# Reading an antibody interface on an L7Ae-family protein

The starting design is an antibody Fv set against a ribosomal protein L7Ae/L30e/S12e/Gadd45 domain-containing protein from Synergistota. Structures and binding changes alike come from calculation, with nothing measured.

Target: MNDRLSGLLGIARKAGILFSGQDTVRAELRRGKRLLVILSGDHSRNVRSMIEGYRIRGICRVMVIGCLGREELGRLLSTGPTQIVGMPLENGLSEKIEKLLTEEVDRYEQDQGL

Starting design: VH: EVQLVESGGGLVQPKGSLKLSCATSGFTFSNFYMHWVRQAPGKDLEWVARIDNKNLEYATYYAASVKDRITISRDDSQSMLYLEMNSLRSEDTAMYYCVRSYIGLLLNRFDFWGQGTTLTVSS VL: EIQMTQTTSSLSASLGDRVTISCRASQDVYKALNWYQQQPDGAVKLLIYYANRLKSGVPSRFSGSGSGTDYSLTITNLEQEDIATYFCQQHNTNVWTFGGGTKLEIK

Predicted structure:
């Protein structure tokens, strides 16, 4: 599951469509890009508030990976601690990542119900 | 199993106060938003309040109908949710449900509901 | 605040029928829309989330559709256990709102 996510994120990075970090994601949103945005489970209130302004207006779709913190997400990307990444919305790769993350969130919620 | 058990309902006088509680078990309470939803007899479901988790600094949100009269709070160490209600009115008479939702934005939903506790404000 | 309107307050149908329950938002909710079933005894459960995703364990005869301001819940092959009230709910904004509900009765 982390291997599948790492592989898909790696493909997005190699294709030049993965945006890492709050400043980079905000800049792309300000340019009018519609993004799938992914947040670490421990993302800060500041990151959340910034992205909520765009999400509520339908400019991005936002998912949270509750089981991965910023250190772990950074390791998947071979970067420092990372709370937020983005990629173009309505893209075949983003659809695959959204589907994978939906399965992970559903599994995580079942585990948290134990 | 996930459990949400409300308590503290009862009969109160108008302008009175009451504190509802919800004891939870079977999940990592600190990872969830917690909410109160109410339903007056024969009426619609009405969302009342939400409290976020610790990493979102326990931010609170209220329906306009109850703003300034109620306080939602939580105790993560005891896995408890609370609703403190003041200046009660007859329209606050309802079944009050404790509900949880995941912190994920796209997939937010009320996946588990308590059985509810009844608050009656006498006329 | 976003108003959620379910114009049909009650609906009668026969066993085996197909029914569609409508829900309209006062503004775009970007598919941040869920459907709940409330049993006659008051118990509430989630059926559909994100407009069209079926909750695990919910029969496949339930389905959701829609986007923008217009959403619907479809139930096929109605069974006796489907006697309930159905609510839509939006969560796009920080204040979450429910529709007025649609009571389903089976003849």
């Amino acid at each position: 599951m982390n291997d599948r996510l790492s592989g898909l994120l790696g493909i997005a990075r190699k294709a030049g469509i993965l945006f890492s970090g709050q400043d980079t994601v905000r800049a792309e949103l300000r340019r009018g890009k519609r993004l799938l945005v992914i947040l670490s489970g421990d993302h800060s209130r500041n990151v959340r508030s910034m992205i909520e302004g765009y999400r509520i207006r339908g400019i991005c779709r936002v998912m949270v990976i509750g089981c991965l913190g910023r250190e772990e997400l950074g390791r998947l990307l071979s970067t420092g601690p990372t709370q937020i990444v983005g990629m173009p919305l309505e893209n075949g790769l983003s659809e695959k990542i959204e589907k994978l993350l939906t399965e992970e969130v559903d599994r995580y919620e079942q585990d948290q119900g134990l | 199993e996930v459990q949400l058990v409300e308590s503290g309902g009862g009969l109160v006088q108008p302008k009175g106060s009451l504190k509802l509680s919800c004891a939870t078990s079977g999940f990592t309470f600190s990872n969830f938003y917690m909410h109160w939803v109410r339903q007056a007899p024969g009426k619609d479901l009405e969302w009342v309040a939400r409290i976020d988790n610790k990493n979102l600094e326990y931010a609170t949100y209220y329906a306009a109908s109850v703003k300034d009269r109620i306080t939602i709070s939580r105790d993560d160490s005891q896995s408890m949710l609370y609703l403190e209600m003041n200046s009660l009115r007859s329209e606050d008479t309802a079944m009050y449900y404790c509900v949880r939702s995941y912190i994920g934005l796209l997939l937010n939903r009320f996946d588990f509901w308590g059985q509810g506790t009844t608050l009656t404000v006498s006329s | 605040e976003i108003q959620m309107t379910q114009t049909t307050s009650s609906l009668s149908a026969s066993l085996g029928d197909r029914v569609t329950i409508s829900c309209r938002a006062s503004q775009d909710v970007y598919k941040a829309l869920n459907w709940y079933q409330q049993q006659p005894d008051g118990a509430v459960k989630l059926l559909i989330y994100y407009a069209n995703r079926l909750k695990s364990g919910v029969p496949s005869r339930f389905s959701g559709s829609g986007s923008g301001t217009d959403y619907s819940l479809t139930i096929t092959n109605l069974e006796q256990e489907d006697i309930a009230t159905y609510f839509c709910q939006q969560h796009n904004t920080n204040v979450w709102t429910f529709g007025g509900g649609t009571k389903l009765e089976i003849k």

Numbering runs sequentially along each chain, and residues labelled heavy or light belong to the antibody. Heavy CDR-H3 lies across the target's R61–I65 strand and neighboring helices. Heavy CDR-H1 and CDR-H2 meet the target's R45 and R48, while the light chain borders its R55–G58 stretch and the helix carrying D106.

## Round 1

Heavy Y102 hydrogen-bonds to the target's G66 backbone and rests against Y108 and E109. Heavy G104 grazes target V64, and light Y49 hydrogen-bonds to target D106. What follows from heavy Y102→L + heavy G104→W + light Y49→R?

Result: Predicted binding is reduced, and the start is kept. Tryptophan adds packing and arginine a salt bridge, but leucine retains only E109, and heavy I103 loses its backbone bond to target R48. The lost hydrogen bonds may outweigh the gains.

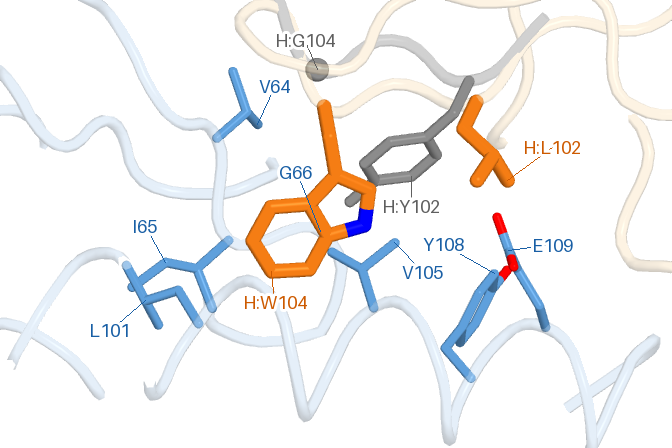
Heavy G104→W + Y102→L near target V64, G66 and Y108, with old side chains gray, new ones orange and target residues blue. Only one of the repeated predictions is pictured each time, with dashes for its possible hydrogen bonds; the text goes by what most predictions agree on, which may be fewer bonds.

## Round 2

Heavy L56 leans on target R48. How does heavy L56→Y + heavy G104→L + light Y49→F fare?

Result: The calculation strongly disfavors it. Tyrosine reaches target H43 and leucine touches V64 and V105, but phenylalanine cannot hydrogen-bond to D106. Heavy I103 and L105 both lose target R48, suggesting that bulk at heavy 104 displaces the loop.

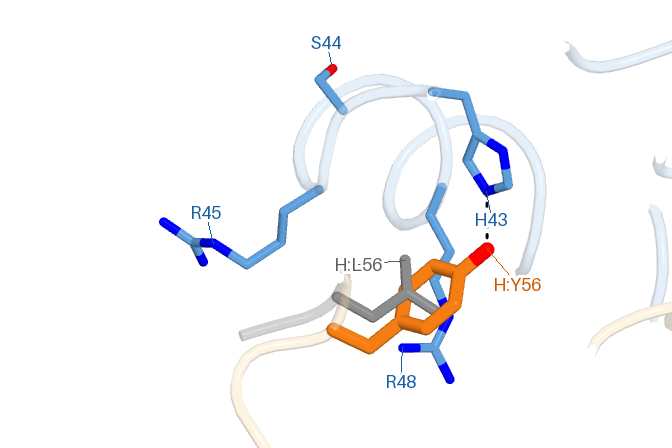
Heavy L56→Y beside target H43 and R48.

## Round 3

Light Y30 covers target R57 and G58 and hydrogen-bonds to the R57 backbone. What does heavy Y102→L + light Y30→N do?

Result: The predicted effect is negative. Asparagine finds no steady partner, and leucine again keeps only target E109. Both seem too short to replace the tyrosines' contacts.

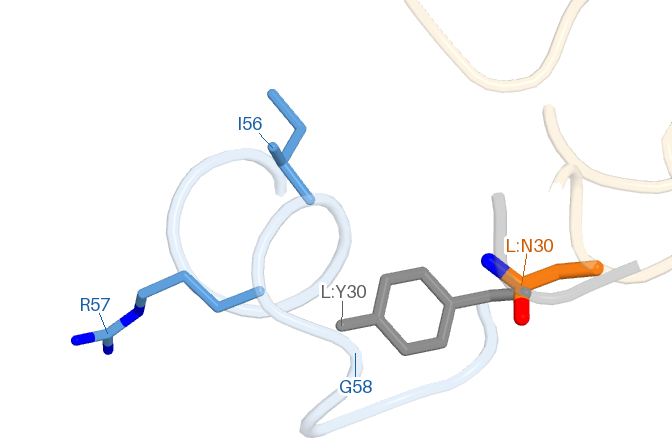
Light Y30→N beside target I56, R57 and G58.

## Round 4

Heavy E57 forms a salt bridge with target R45, next to heavy L56 on R48. What about heavy L56→M + heavy E57→R?

Result: The pair is disfavored by the calculation. Methionine adds contact with target H43, but arginine puts a positive charge beside R45, probably turning attraction into repulsion.

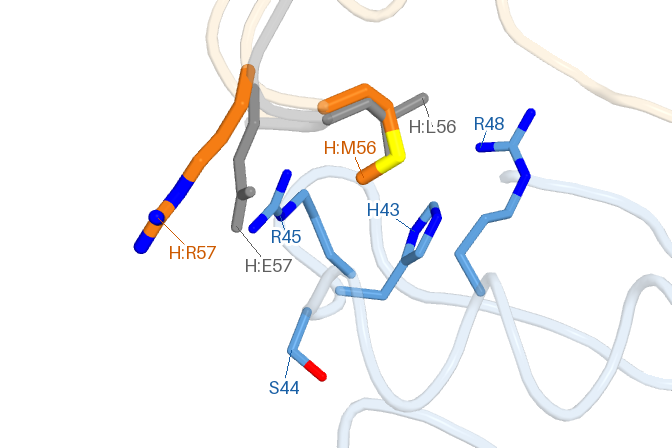
Heavy L56→M + E57→R near target H43, R45 and R48.

## Round 5

Beside light Y30, light N92 hydrogen-bonds to target R55 through its own backbone and also bonds to the I56 backbone. How does light Y30→Q + light N92→L compare?

Result: Predicted binding is improved, and both mutations are carried forward. Leucine keeps the R55 bond, while glutamine takes over bonding to the target's I56 backbone. Its extra length may supply the reach that asparagine lacked at light 30.

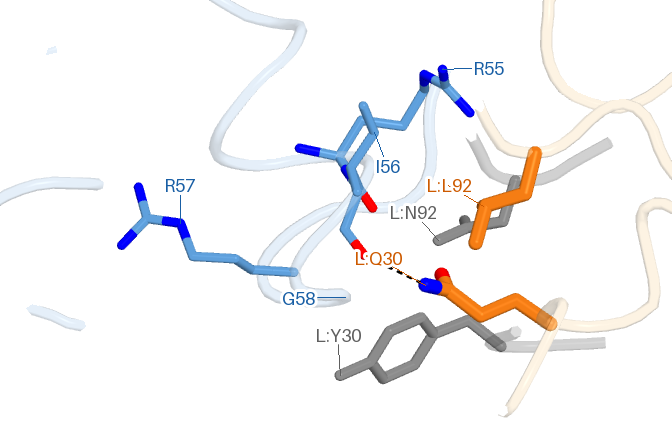
Light Y30→Q + N92→L along target R55–G58.

## Round 6

Heavy I103 touches target G41 and V64, with a backbone bond to R48. Light A32 has no steady partner. What comes of heavy I103→P + light A32→Y?

Result: The predicted effect is positive, making this the best design so far. Tyrosine lies against target R55, and heavy CDR-H1 gains contacts with Q112 and Y108. Proline makes little contact but may stiffen the loop; neither mutation can be credited alone.

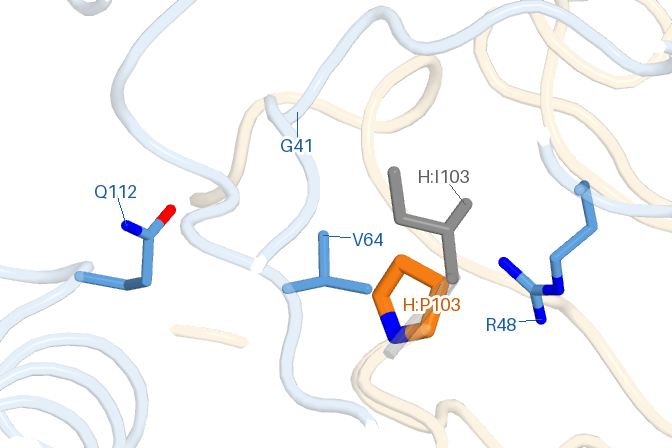
Heavy I103→P near target G41, R48 and V64.

## Round 7

Light Y32 now rests on target R55, and light Y50 both touches and hydrogen-bonds to target R61. Where does light Y32→F + light Y50→P lead?

Result: Predicted binding is sharply reduced. Phenylalanine only brushes R55, proline loses R61, and heavy R109 loses its salt bridge to target D106. Weakening both aromatic contacts probably unsettles the light chain's footing.

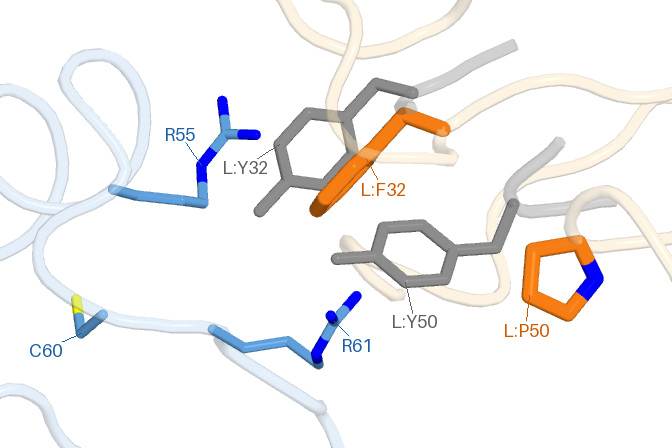
Light Y32→F + Y50→P near target R55 and R61.

## Round 8

Heavy L107 sits against target M63 and V105, while light L92 bonds to target R55 through its backbone. What happens with heavy L107→T + light L92→S?

Result: Predicted binding is essentially unchanged, so neither is kept. Threonine still reaches V105 and serine preserves the R55 bond, which needs no particular side chain.

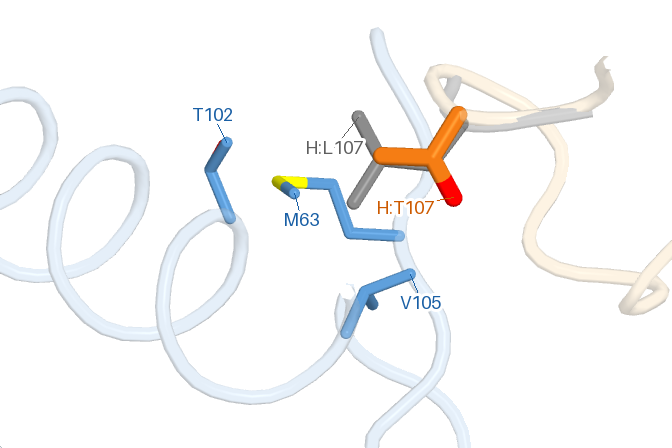
Heavy L107→T near target M63 and V105.

## Round 9

Heavy N55 hydrogen-bonds to the target's G41 and H43 backbone. Heavy G104 skims target V62–V64, and heavy L107 touches M63 and V105. How about heavy N55→R + heavy G104→H + heavy L107→G?

Result: The predicted effect is strongly negative. Arginine loses the backbone bonds and glycine the packing. Histidine bonds to the target's V64 backbone, but heavy Y102 loses its bonds to V64 and G66, perhaps crowded out.

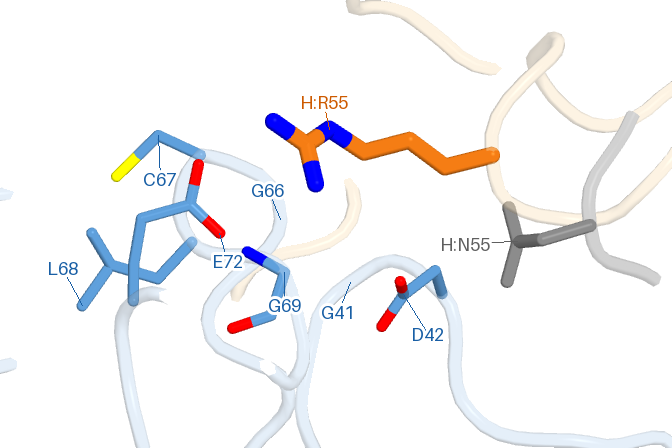
Heavy N55→R beside target G41 and D42.

## Round 10

Heavy E57 pairs with target R45, while heavy F112 and light H91 only graze target E109 and R55, respectively. What does heavy E57→Y + heavy F112→K + light H91→D bring?

Result: The calculation disfavors it. The R45 salt bridge disappears, and neither new charge finds a firm partner. The lost bridge is a plausible cause, though the other mutations could disturb the antibody's own packing.

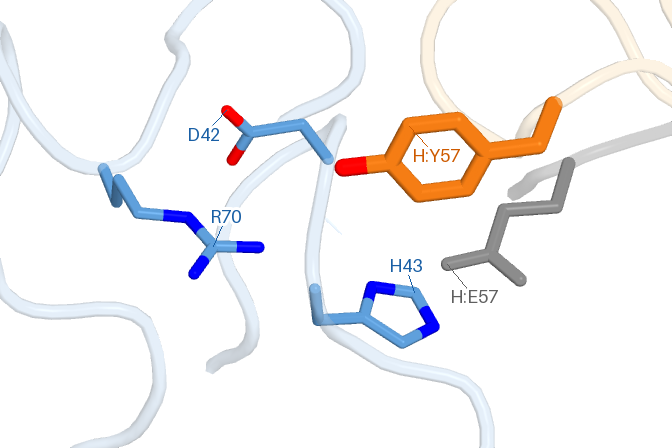
Heavy E57→Y near target D42, H43 and R70, with the old binder laid onto the new pose.

## Round 11

Heavy D111 sits near the like-charged target E109, light Q30 bonds to the target's I56 and G58 backbone, and heavy L107 meets M63 and V105. How does heavy L107→F + heavy D111→Q + light Q30→Y rank?

Result: The predicted effect is about neutral, and nothing is adopted. Phenylalanine adds target T102 and glutamine hydrogen-bonds to E109. Tyrosine trades hydrogen bonds for packing, and light Y50 loses its bond to target R61, so gains and losses may cancel.

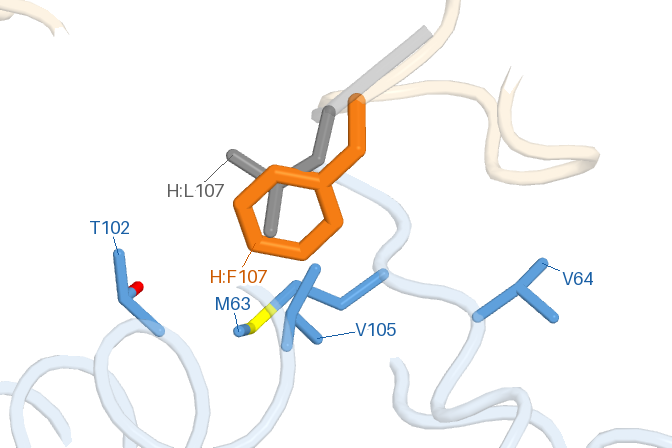
Heavy L107→F near target M63, T102 and V105.

## Round 12

Heavy L106 lies on target R61, M63 and E98, pairing backbone to backbone with V62. Heavy L107 shares M63, and heavy L56 touches target R48. What follows from heavy L56→I + heavy L106→A + heavy L107→A?

Result: Predicted binding is reduced. Isoleucine keeps R48 and adds H43, but the alanines give up nearly all contact. They are probably too small to cover this nonpolar patch.

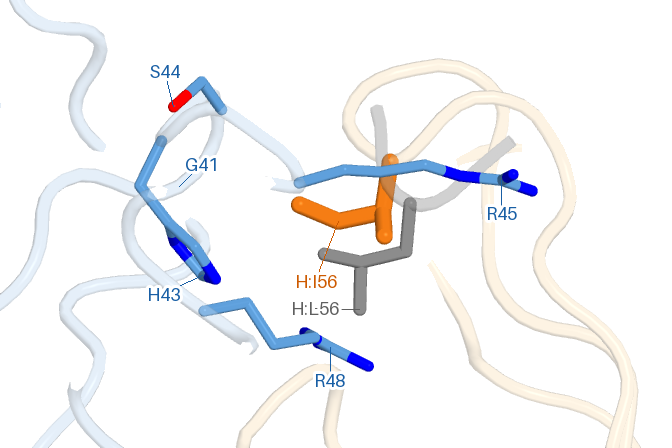
Heavy L56→I beside target H43 and R48.

## Round 13

Heavy L105 nestles among target R48, R55 and V62, with heavy G104 skimming the strand and light L92 bonded to target R55. What about heavy G104→V + heavy L105→F + light L92→I?

Result: This set is heavily disfavored by the calculation. Valine touches target V105, phenylalanine adds V64 and isoleucine keeps the R55 bond. Yet heavy Y102 again loses its bonds to the target backbone, suggesting that added bulk shifts the loop.

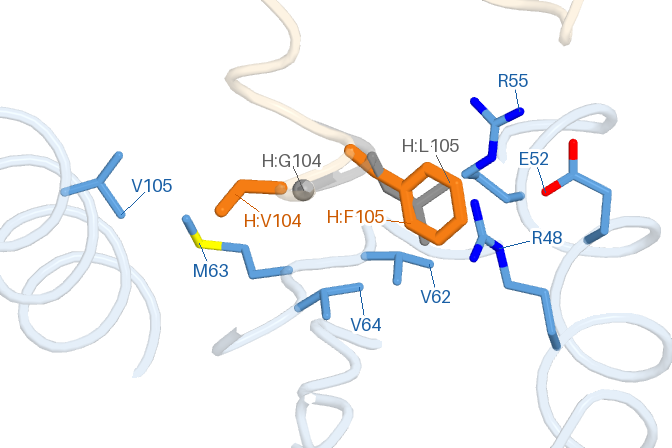
Heavy G104→V + L105→F near target R48, R55, V64 and V105.

## Round 14

Heavy Y33 hydrogen-bonds to target R48, which heavy L56 also touches. How does heavy Y33→S + heavy L56→F turn out?

Result: The predicted effect is negative. Phenylalanine spreads onto target H43 and V64, but serine makes no steady contact, and heavy N55 loses target D42 and H43. Extra packing apparently does not repay the lost polar contacts.

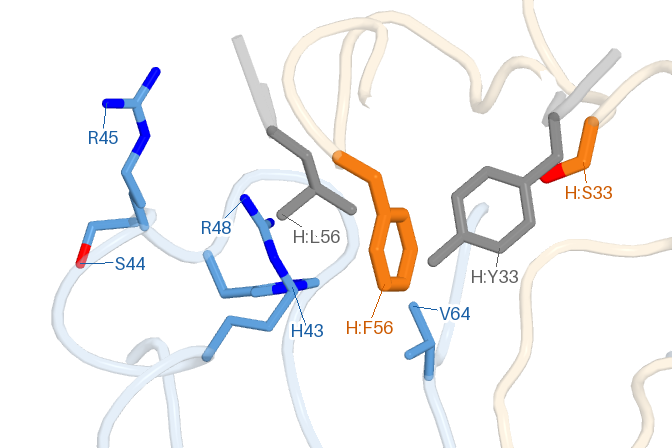
Heavy Y33→S + L56→F around target H43, R48 and V64.

## Round 15

Heavy L56 faces the target's positive R48, and heavy D111 its negative E109. What does heavy L56→D + heavy D111→K do?

Result: Predicted binding is about unchanged, and both are set aside. Aspartate bridges to R48 and lysine to target D106 and E109. However, light K55 loses its bridges to those same acids, so one lysine may simply replace another.

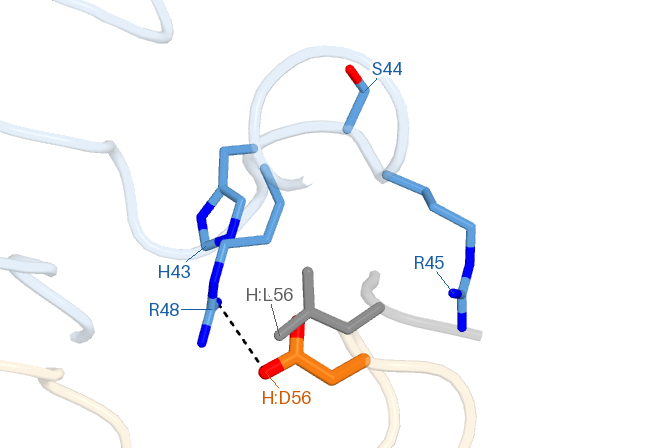
Heavy L56→D beside target R45 and R48.

## Round 16

Heavy T28 grazes target Q112, heavy D111 remains near target E109, and light Y32 rests on target R55. Where does heavy T28→S + heavy D111→N + light Y32→I lead?

Result: The calculation favors it, and all three are carried forward. Serine hydrogen-bonds to the Q112 backbone, heavy N31 and F32 engage target G113, and asparagine removes a like-charge pairing. Isoleucine only brushes R55, and heavy L106 loses its backbone bond to target V62. The grip on the target's tail may matter most, since glutamine and lysine at heavy 111 came with no net gain.

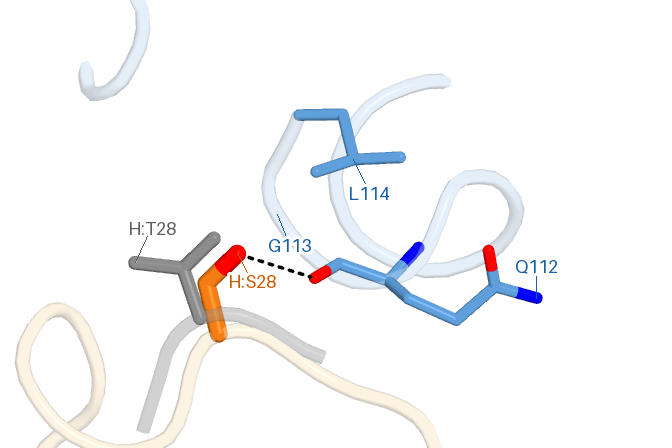
Heavy T28→S beside target Q112, G113 and L114.

## Round 17

Heavy N55 touches target D42 and bonds to the H43 backbone, while heavy A59 grazes target R45. What comes of heavy N55→I + heavy A59→I?

Result: Predicted binding is reduced, so the round 16 design stays. The isoleucines touch D42 and R45, but the H43 bond is gone and heavy L56 slips off target R48. A nonpolar side chain likely suits that exposed backbone poorly.

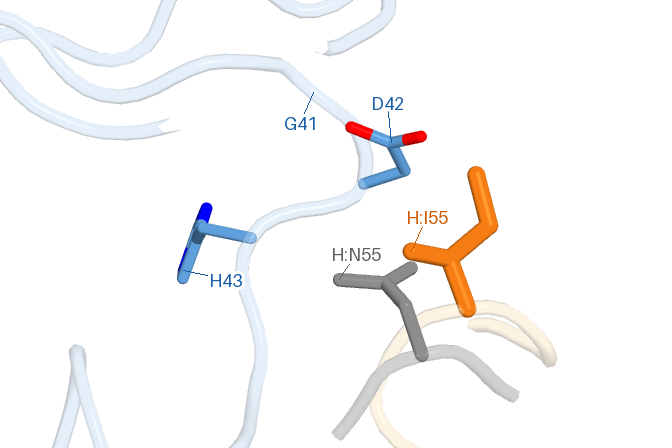
Heavy N55→I beside target G41, D42 and H43.

## What this target wants

The best design overall comes from round 16 and carries heavy T28→S + I103→P + D111→N and light Y30→Q + A32→I + N92→L. Its predicted binding is far better than the start's, with a confidently modelled interface.

Final design: VH: EVQLVESGGGLVQPKGSLKLSCATSGFSFSNFYMHWVRQAPGKDLEWVARIDNKNLEYATYYAASVKDRITISRDDSQSMLYLEMNSLRSEDTAMYYCVRSYPGLLLNRFNFWGQGTTLTVSS VL: EIQMTQTTSSLSASLGDRVTISCRASQDVQKILNWYQQQPDGAVKLLIYYANRLKSGVPSRFSGSGSGTDYSLTITNLEQEDIATYFCQQHLTNVWTFGGGTKLEIK

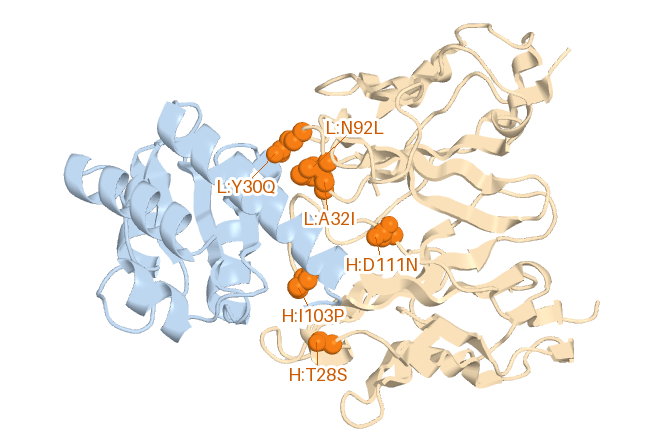
The final complex, with the target pale blue, the binder pale orange and side chains that differ from the start as orange spheres.

Because mutations came in groups, the preferences at single positions are inferences. The predictions favor a heavy CDR-H3 that fits closely over the target's V62–V64 and V105: tyrosine at 102 for packing and backbone bonds, proline at 103, glycine at 104, and leucines at 105–107. Heavy 107 also appears to tolerate threonine or phenylalanine.

Around that core, they favor polar partners: heavy E57 for target R45, heavy Y33 for R48, and heavy R109 and light Y49 for D106. Exposed target backbone suits heavy N55 near H43, light Q30 near I56 and heavy S28 at Q112.

The predictions argue against enlarging heavy G104, shrinking the loop's leucines to alanine or glycine, placing proline at light 50, or giving up the R45 salt bridge. Added packing or new salt bridges tend to bring no predicted gain when existing contacts are lost in exchange.